# Reshaping an antibody interface against an IS3 family transposase

The target was an IS3 family transposase from Piscirickettsia salmonis, or possibly one domain of it: MVACNLVTLPRASYYRKKQHQSDDAEIISELKTLASKHKRWGCDKMVAYLKNKGKPWNHKRIRRVYIEMGLNT

The starting binder was an antibody Fv: VH: EVKLVESGGGLVQPGGSLRLACATSGFTIANNQMSWVRQPPGKALEWLGFIRNYDDGGTTEYSASVKGRFTISRDNSQSSLYLQMNTLRAEDSATYYCARNRRGFSHAIDYWGQGTLVTVSA VL: DIVMTQSPSSLAVSAGEKVTMNCKSSQSLYDFFTGKNDLAWYQQKPGQSPKLLIYWASTRYSGVPDRFTGSGSGTDFALTISSVQAEDLAVYYCKQDSSLDTFGGGTKLEIK

Predicted structure:
């Protein structure tokens, strides 16, 4: 919270960033499972699968996590 | 009008290295998964690995037979695909094909190059 | 790895005959998301590069004659040529891409 100690930061913006970060671990876990089971699947298919399962994450967020995982694994 | 042309094949000694190139035209190479496939003389086709399209991170996967020895790369600005082959063995002697995978959810190979021959021999 | 087994390894027939060649996989190739089987058939004529005939087990690729029919699902697949012609002399390969790709050993078709 030191970086957010600028009291002029909108609280809604701060909470959206914090909410976003707290969900990435679950997205990573889901994508790791799919990647190990379906090595031929690309990002678009993984996004469609997760949305079909009713996950609340939007396309952009899943794609960002997918790309970050691919570059680091 | 899609065209794939392999080059860089030749004679090499066991333990040596060789780099194959595949010049592409008629499509944007960054938009497709691309594969390498080989065929020893008189034998069956063997898939070696692929590189993902740019939007999927451009990562690679390899067959167990070449993993750790072969590296697939792509240069989107040159419309070229590469296969770096290290620690070559006699069983790597084959015609090597550059291959384009279909876009979408089918990964069938819809275009093949003419192939380049690699001979690994003492 | 998914093992692909083709049979027979070779056969010879007269022009006009119907032929069926088989491809079996060690695991199901059915993709519940697409509703398709991740199997393709390729034709390789002597001295030529392979060409795609069929993908998704039964979908004929553009320009492929109607006499070529793909069938099967799960682990058992077949390629049928309803009336073999002289230009069908080739080796036929199946390939799965449900996991990392693997080819079958091929079926050599000869025309008498």
């Amino acid at each position: 919270m030191v970086a957010c100690n600028l009291v002029t930061l909108p609280r809604a913006s701060y909470y959206r960033k914090k909410q976003h970060q707290s969900d990435d671990a679950e997205i990573i876990s889901e994508l790791k499972t799919l990647a190990s089971k379906h090595k031929r699947w690309g990002c678009d298919k993984m996004v469609a699968y997760l949305k079909n399962k009713g996950k609340p994450w939007n396309h952009k967020r899943i794609r960002r996590v997918y790309i970050e995982m691919g570059l680091n694994t | 009008e899609v065209k794939l042309v392999e080059s860089g094949g030749g004679l090499v000694q066991p333990g040596g290295s060789l780099r194959l190139a595949c010049a592409t035209s008629g499509f944007t190479i960054a938009n497709n998964q691309m594969s390498w496939v080989r065929q020893p003389p008189g034998k069956a086709l063997e898939w070696l690995g692929f590189i993902r399209n740019y939007d999927d991170g451009g990562t690679t996967e390899y067959s167990a037979s070449v993993k750790g020895r072969f590296t697939i790369s792509r240069d989107n600005s040159q419309s070229s695909l590469y296969l770096q082959m290290n620690t070559l063995r006699a069983e790597d002697s084959a015609t090597y094909y550059c291959a384009r995978n279909r876009r979408g959810f089918s990964h069938a190979i819809d275009y093949w190059g003419q192939g380049t021959l690699v001979t690994v021999s003492a | 790895d998914i093992v692909m087994t083709q049979s027979p390894s070779s056969l010879a027939v007269s022009a006009g005959e119907k032929v069926t060649m088989n491809c079996k996989s060690s695991q199901s190739l059915y993709d519940f998301f697409t509703g398709k089987n991740d199997l393709a058939w390729y034709q390789q004529k002597p001295g030529q590069s392979p060409k795609l005939l069929i993908y998704w087990a039964s979908t004929r690729y553009s320009g492929v004659p109607d006499r070529f029919t793909g069938s099967g699902s799960g682990t058992d697949f077949a390629l049928t040529i309803s009336s073999v012609q002289a230009e069908d002399l080739a080796v036929y390969y199946c390939k799965q891409d449900s996991s990392l790709d693997t080819f079958g050993g091929g079926t050599k078709l000869e025309i008498k």

Every structure and binding effect described here was computed, and none was measured. Numbering is sequential along each chain, and residues without a chain label belong to the target.

The site centred on a loop from Lys39 to Gly42 and the following helix, which carried Asp44, Lys45, Ala48 and Tyr49. A stretch including Arg63, Tyr66, Ile67 and Gly70 lay alongside. Both antibody chains converged on Arg40. Each mutant was built on, and compared with, the best design so far, called the baseline.

## Mutant 1

Heavy-chain histidine 107 was changed to tyrosine. The histidine had rested against Arg40 and hydrogen-bonded to its backbone. Upon this substitution, the complex was predicted to form about as readily, and the baseline stayed.

The tyrosine touched Arg40 and Lys45 but lacked the hydrogen bond, while heavy-chain Asp56 gained a salt bridge to Arg63. Gains and losses may have cancelled.

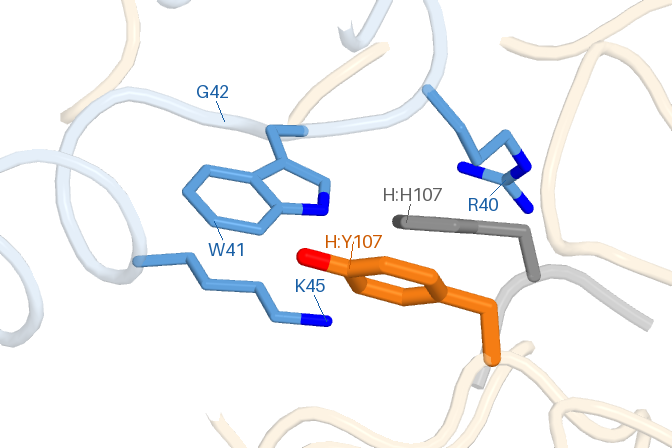
Heavy-chain histidine 107 (gray) to tyrosine (orange), with target Arg40 and Lys45 (blue). Dashes in these pictures mark polar contacts in a single prediction; the text follows the consensus of the predictions, so the two can differ.

## Mutant 2

Light-chain phenylalanine 32 went to tryptophan and phenylalanine 33 to valine. Both rings had touched Tyr49, and the second also met Lys45 and Ala48. The pair improved predicted affinity for the target and was kept.

The tryptophan spanned Tyr49, Asn52 and Lys53, and the valine met Trp41, Lys45 and Tyr49. A larger ring beside a smaller neighbour may have covered the helix better, though neither substitution was tested alone.

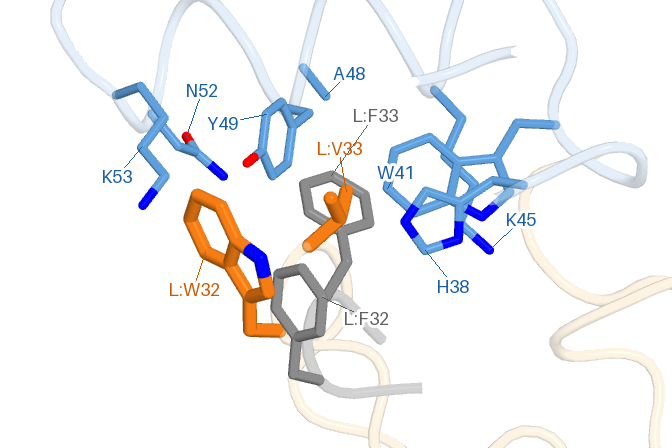
Light-chain phenylalanine 32 to tryptophan and phenylalanine 33 to valine, with Trp41, Lys45, Tyr49 and Asn52.

## Mutant 3

Heavy-chain glutamine 33, which had hydrogen-bonded to Arg40, was changed to glutamate. This mutant's computed affinity appeared higher than the baseline's, and it took over.

The hydrogen bond became a salt bridge. Glutamate has nearly the shape of glutamine, so the added negative charge probably explained the gain, despite light-chain Trp32 losing contact with Lys53.

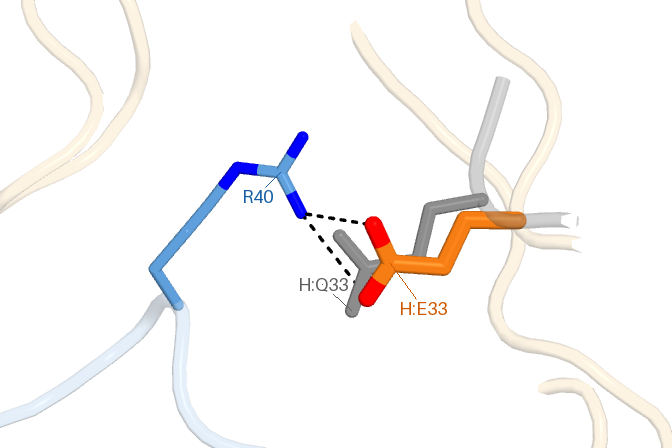
Heavy-chain glutamine 33 to glutamate, with Arg40.

## Mutant 4

Heavy-chain asparagine 101 went to aspartate, phenylalanine 105 to tyrosine and histidine 107 to glycine. The asparagine had grazed Arg40, the phenylalanine had covered Asp44, Lys45 and Ala48, and the histidine had hydrogen-bonded to Arg40. With these installed, the antibody was predicted to be a far inferior binder and was dropped.

No reliable binding arrangement emerged. Glycine might have loosened the antibody loop, but the three effects could not be separated.

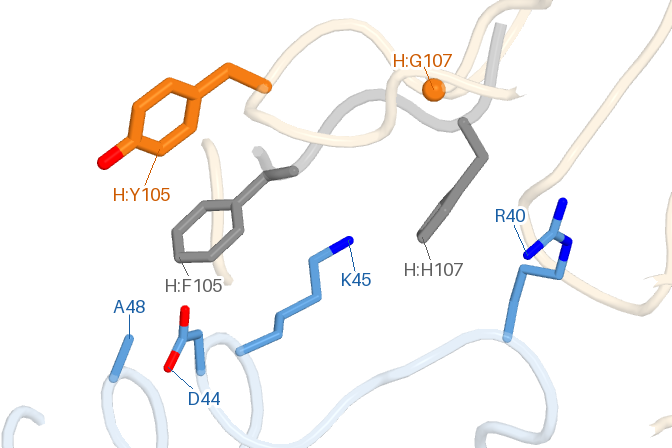
Heavy-chain phenylalanine 105 to tyrosine and histidine 107 to glycine, overlaid on the baseline pose with Arg40, Asp44 and Lys45.

## Mutant 5

Heavy-chain aspartate 56 went to isoleucine and light-chain serine 99 to aspartate. The original aspartate had touched Gly42 and hydrogen-bonded with Cys43 and Tyr66, while the serine had brushed Arg40. Predicted affinity came out far behind the baseline, which stood.

The antibody could not be placed with confidence. Isoleucine's side chain cannot accept a hydrogen bond from the Cys43 backbone, which may have contributed.

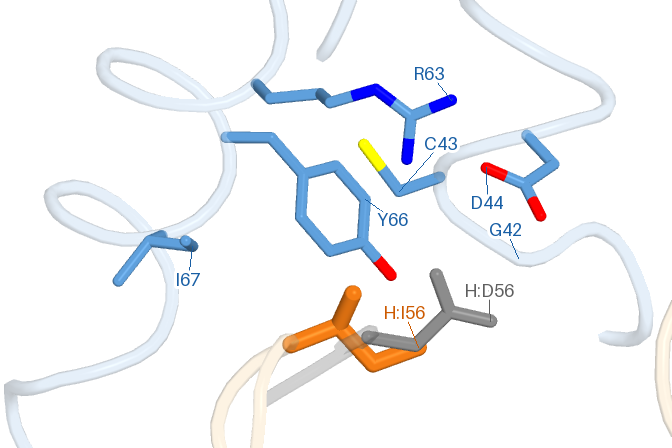
Heavy-chain aspartate 56 to isoleucine, with Gly42, Cys43 and Tyr66.

## Mutant 6

Heavy-chain phenylalanine 50 went to arginine, light-chain aspartate 31 to leucine and light-chain leucine 100 to lysine. The old residues had, respectively, touched Arg40, formed a salt bridge with Lys45 and touched Lys39. Upon these substitutions, the complex was predicted to form far less readily, and none was kept.

The contacts were too uncertain to read. Removing an acid and adding two positive charges probably suited this basic patch poorly.

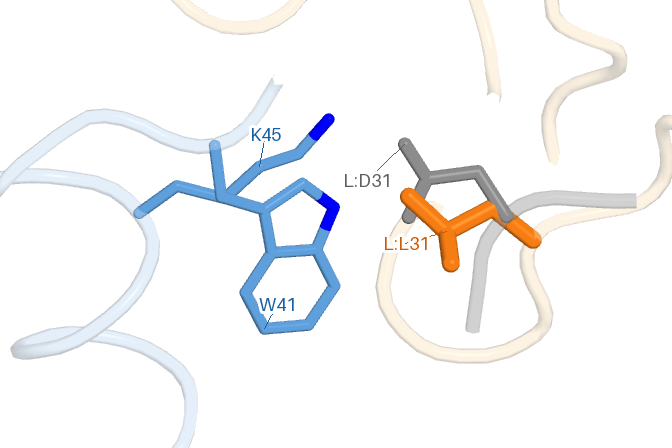
Light-chain aspartate 31 to leucine, overlaid on the baseline pose with Trp41 and Lys45.

## Mutant 7

Heavy-chain glycine 57, which had scarcely reached Ile67, was changed to glutamine. The substitution improved modelled affinity and entered the baseline.

The glutamine lay against Ile67, plausibly filling space that glycine left empty. Elsewhere, heavy-chain Glu61 met Lys39, and light-chain Trp32 regained Lys53.

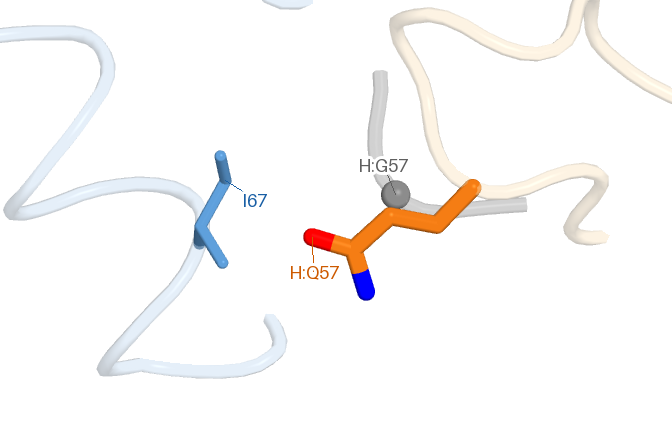
Heavy-chain glycine 57 to glutamine, with Ile67.

## Mutant 8

Heavy-chain threonine 59, then resting against Asn72, was changed to valine. Computed affinity appeared lower than the baseline's, so threonine stayed.

The valine made no lasting target contact, and heavy-chain Asp56 lost its hydrogen bond to Tyr66. Valine has a methyl where threonine has a hydroxyl, which suggested that polarity mattered here.

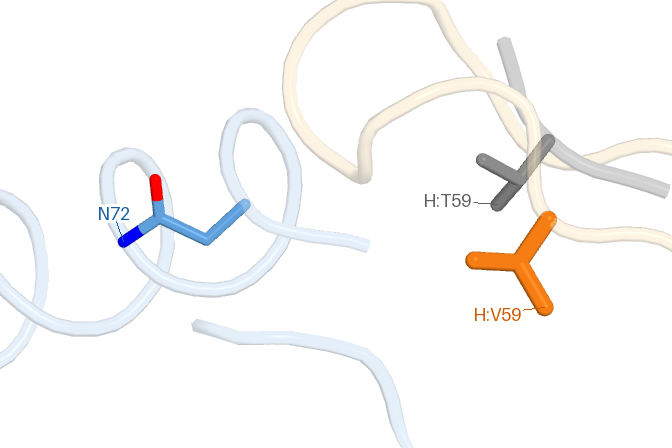
Heavy-chain threonine 59 to valine, with Asn72.

## Mutant 9

Heavy-chain phenylalanine 50 went to leucine, aspartate 55 to threonine and histidine 107 to phenylalanine. Both old rings had touched Arg40, the histidine with a hydrogen bond, and the aspartate had formed a salt bridge with Arg63. With these installed, the antibody was expected to be an inferior binder and was set aside.

All three positions still touched their partners, but that hydrogen bond and salt bridge were gone. Packing alone apparently did not replace them.

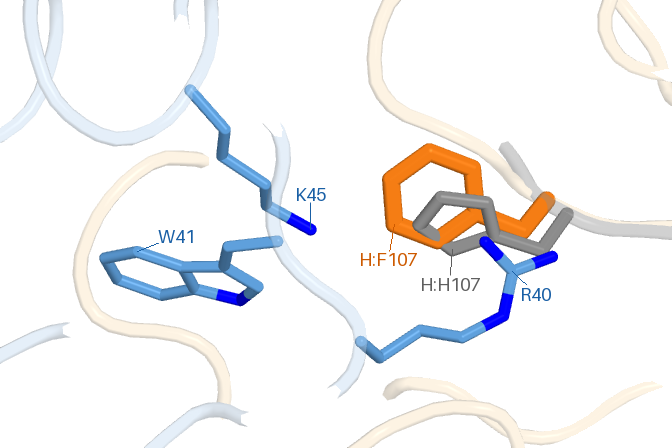
Heavy-chain histidine 107 to phenylalanine, with Arg40, Trp41 and Lys45.

## Mutant 10

Heavy-chain aspartate 56 was changed to glutamate. It had touched Gly42 and hydrogen-bonded to Tyr66 and the Cys43 backbone. Predicted affinity came out behind the baseline, which remained.

The glutamate preserved those interactions and added packing against Cys43, while light-chain Trp32 lost Lys53. These small shifts did not clearly explain the decline.

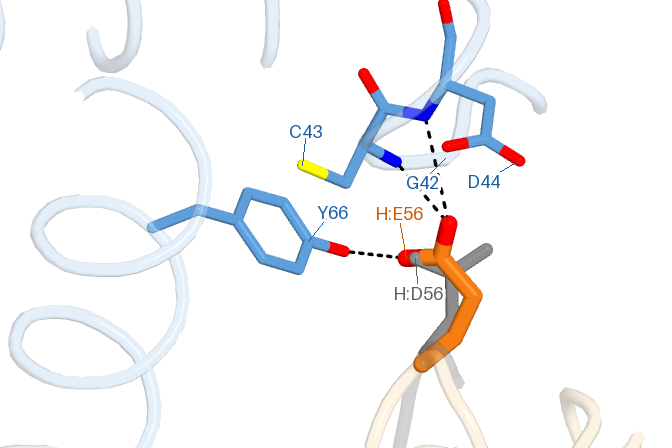
Heavy-chain aspartate 56 to glutamate, with Gly42, Cys43 and Tyr66.

## Mutant 11

Light-chain serine 99, at the fringe of Arg40, was changed to histidine. Upon this substitution, the complex was predicted to form about as readily, and serine was retained.

The histidine only skimmed Lys37 and Arg40, probably too lightly to matter.

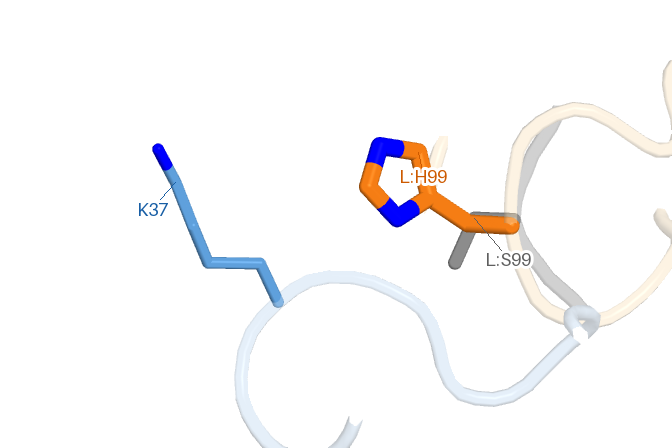
Light-chain serine 99 to histidine, with Lys37.

## Mutant 12

Heavy-chain aspartate 56 went to glutamate, heavy-chain histidine 107 to serine and light-chain valine 33 back to phenylalanine. The aspartate had hydrogen-bonded to Cys43 and Tyr66, and the histidine to Arg40. The valine had touched Trp41, Lys45 and Tyr49. The combination improved predicted affinity and became the baseline.

Glutamate and serine maintained the hydrogen bonds, the phenylalanine covered Asp44, Lys45 and Ala48, and heavy-chain Gln57 extended to Gly70 and Leu71. Because the glutamate alone had been unfavorable, the gain presumably depended on one or both companions.

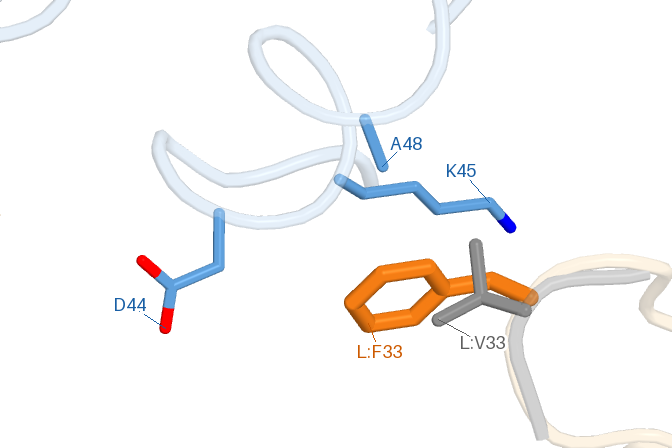
Light-chain valine 33 to phenylalanine, with Asp44, Lys45 and Ala48, the earlier binder overlaid on the mutant's pose.

## Mutant 13

Heavy-chain glutamate 56 went to lysine, light-chain leucine 100 to phenylalanine and light-chain aspartate 101 to tyrosine. The glutamate had hydrogen-bonded to Cys43 and Tyr66, the leucine had touched Lys39, and the aspartate had paired with Arg40. Computed affinity appeared far lower, leaving the baseline unchanged.

No dependable pose was found. Losing two acids, one of them a salt-bridge partner of Arg40, was a plausible cause.

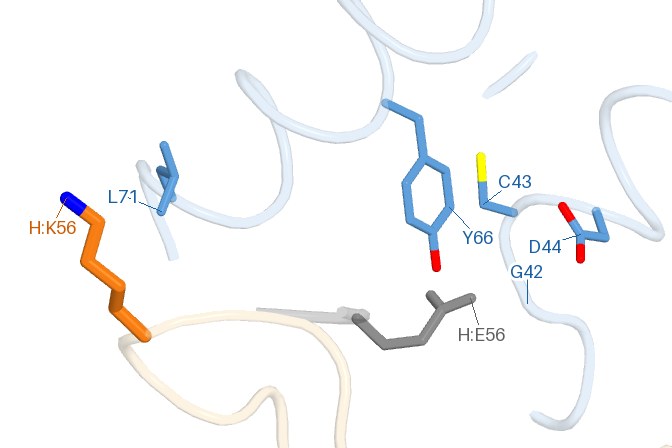
Heavy-chain glutamate 56 to lysine, overlaid on the baseline pose with Gly42, Cys43 and Tyr66.

## Mutant 14

Heavy-chain phenylalanine 50 went to tryptophan, heavy-chain glutamate 56 to leucine and light-chain aspartate 101 to lysine. The phenylalanine and aspartate had engaged Arg40, and the glutamate Gly42, Cys43 and Tyr66. With these installed, the antibody was predicted to be a far inferior binder and was discarded.

Its placement was again uncertain. The lysine may have repelled Arg40, and leucine offered no side-chain hydrogen bonds.

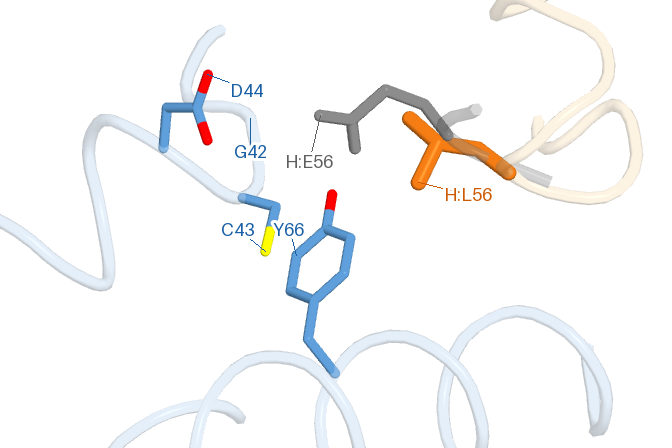
Heavy-chain glutamate 56 to leucine, overlaid on the baseline pose with Gly42, Cys43 and Tyr66.

## Mutant 15

Heavy-chain isoleucine 29 went to phenylalanine, heavy-chain phenylalanine 105 to tyrosine and light-chain serine 98 to leucine. The isoleucine had lacked a consistent target contact, the phenylalanine had touched Asp44, and the serine had grazed Arg40. Predicted affinity came out ahead of the baseline, and all three were carried forward.

The tyrosine added a hydrogen bond to Asp44, while the other two residues made little or no contact. Its hydroxyl was a plausible contributor, but no mutant isolated it.

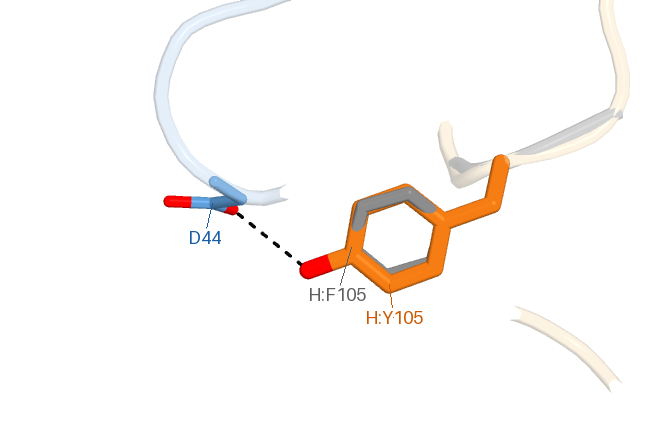
Heavy-chain phenylalanine 105 to tyrosine, with Asp44.

## Mutant 16

Light-chain phenylalanine 33, which had covered Asp44, Lys45 and Ala48, was changed to leucine. Upon this substitution, the complex was predicted to form far less readily, so phenylalanine stayed.

The leucine touched only Lys45. Heavy-chain Tyr105 lost its hydrogen bond to Asp44, and heavy-chain Gln57 lost Gly70 and Leu71. The ring may have steadied this particular arrangement, since valine had served in an earlier background.

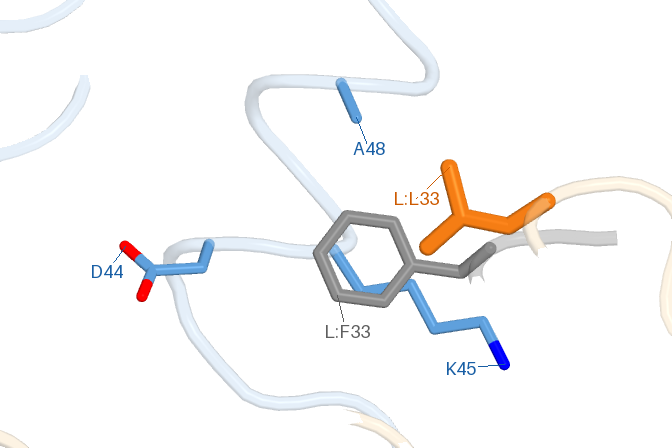
Light-chain phenylalanine 33 to leucine, with Asp44, Lys45 and Ala48.

## What the target wanted from a binder

Mutant 15 was the best overall, with predicted binding far better than the starting design's: VH: EVKLVESGGGLVQPGGSLRLACATSGFTFANNEMSWVRQPPGKALEWLGFIRNYDEQGTTEYSASVKGRFTISRDNSQSSLYLQMNTLRAEDSATYYCARNRRGYSSAIDYWGQGTLVTVSA VL: DIVMTQSPSSLAVSAGEKVTMNCKSSQSLYDWFTGKNDLAWYQQKPGQSPKLLIYWASTRYSGVPDRFTGSGSGTDFALTISSVQAEDLAVYYCKQDLSLDTFGGGTKLEIK

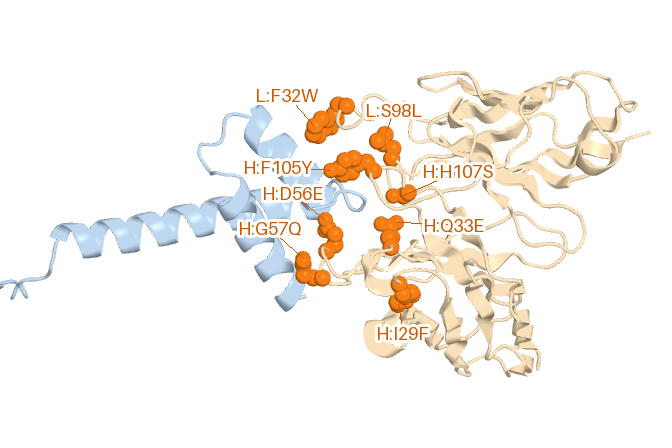
The final complex, with the target pale blue, the binder pale orange and side chains differing from the start as orange spheres.

The predictions favored acids facing the target's basic residues: heavy-chain Glu33 and light-chain Asp101 at Arg40, and light-chain Asp31 at Lys45. Along the helix they favored aromatic rings, with light-chain Trp32 and Phe33 providing packing and heavy-chain Tyr105 hydrogen-bonding to Asp44. They also favored a hydrogen-bond acceptor at heavy-chain position 56 for the Cys43 backbone, heavy-chain Gln57 reaching Ile67, and threonine over valine at heavy-chain position 59.

The predictions disfavored combinations that replaced interface acids with hydrophobic or positive side chains, and they disfavored leucine at light-chain position 33 in the final background. The choice between aspartate and glutamate at heavy-chain position 56 was less settled, because glutamate lowered predicted affinity alone yet belonged to a combination that raised it.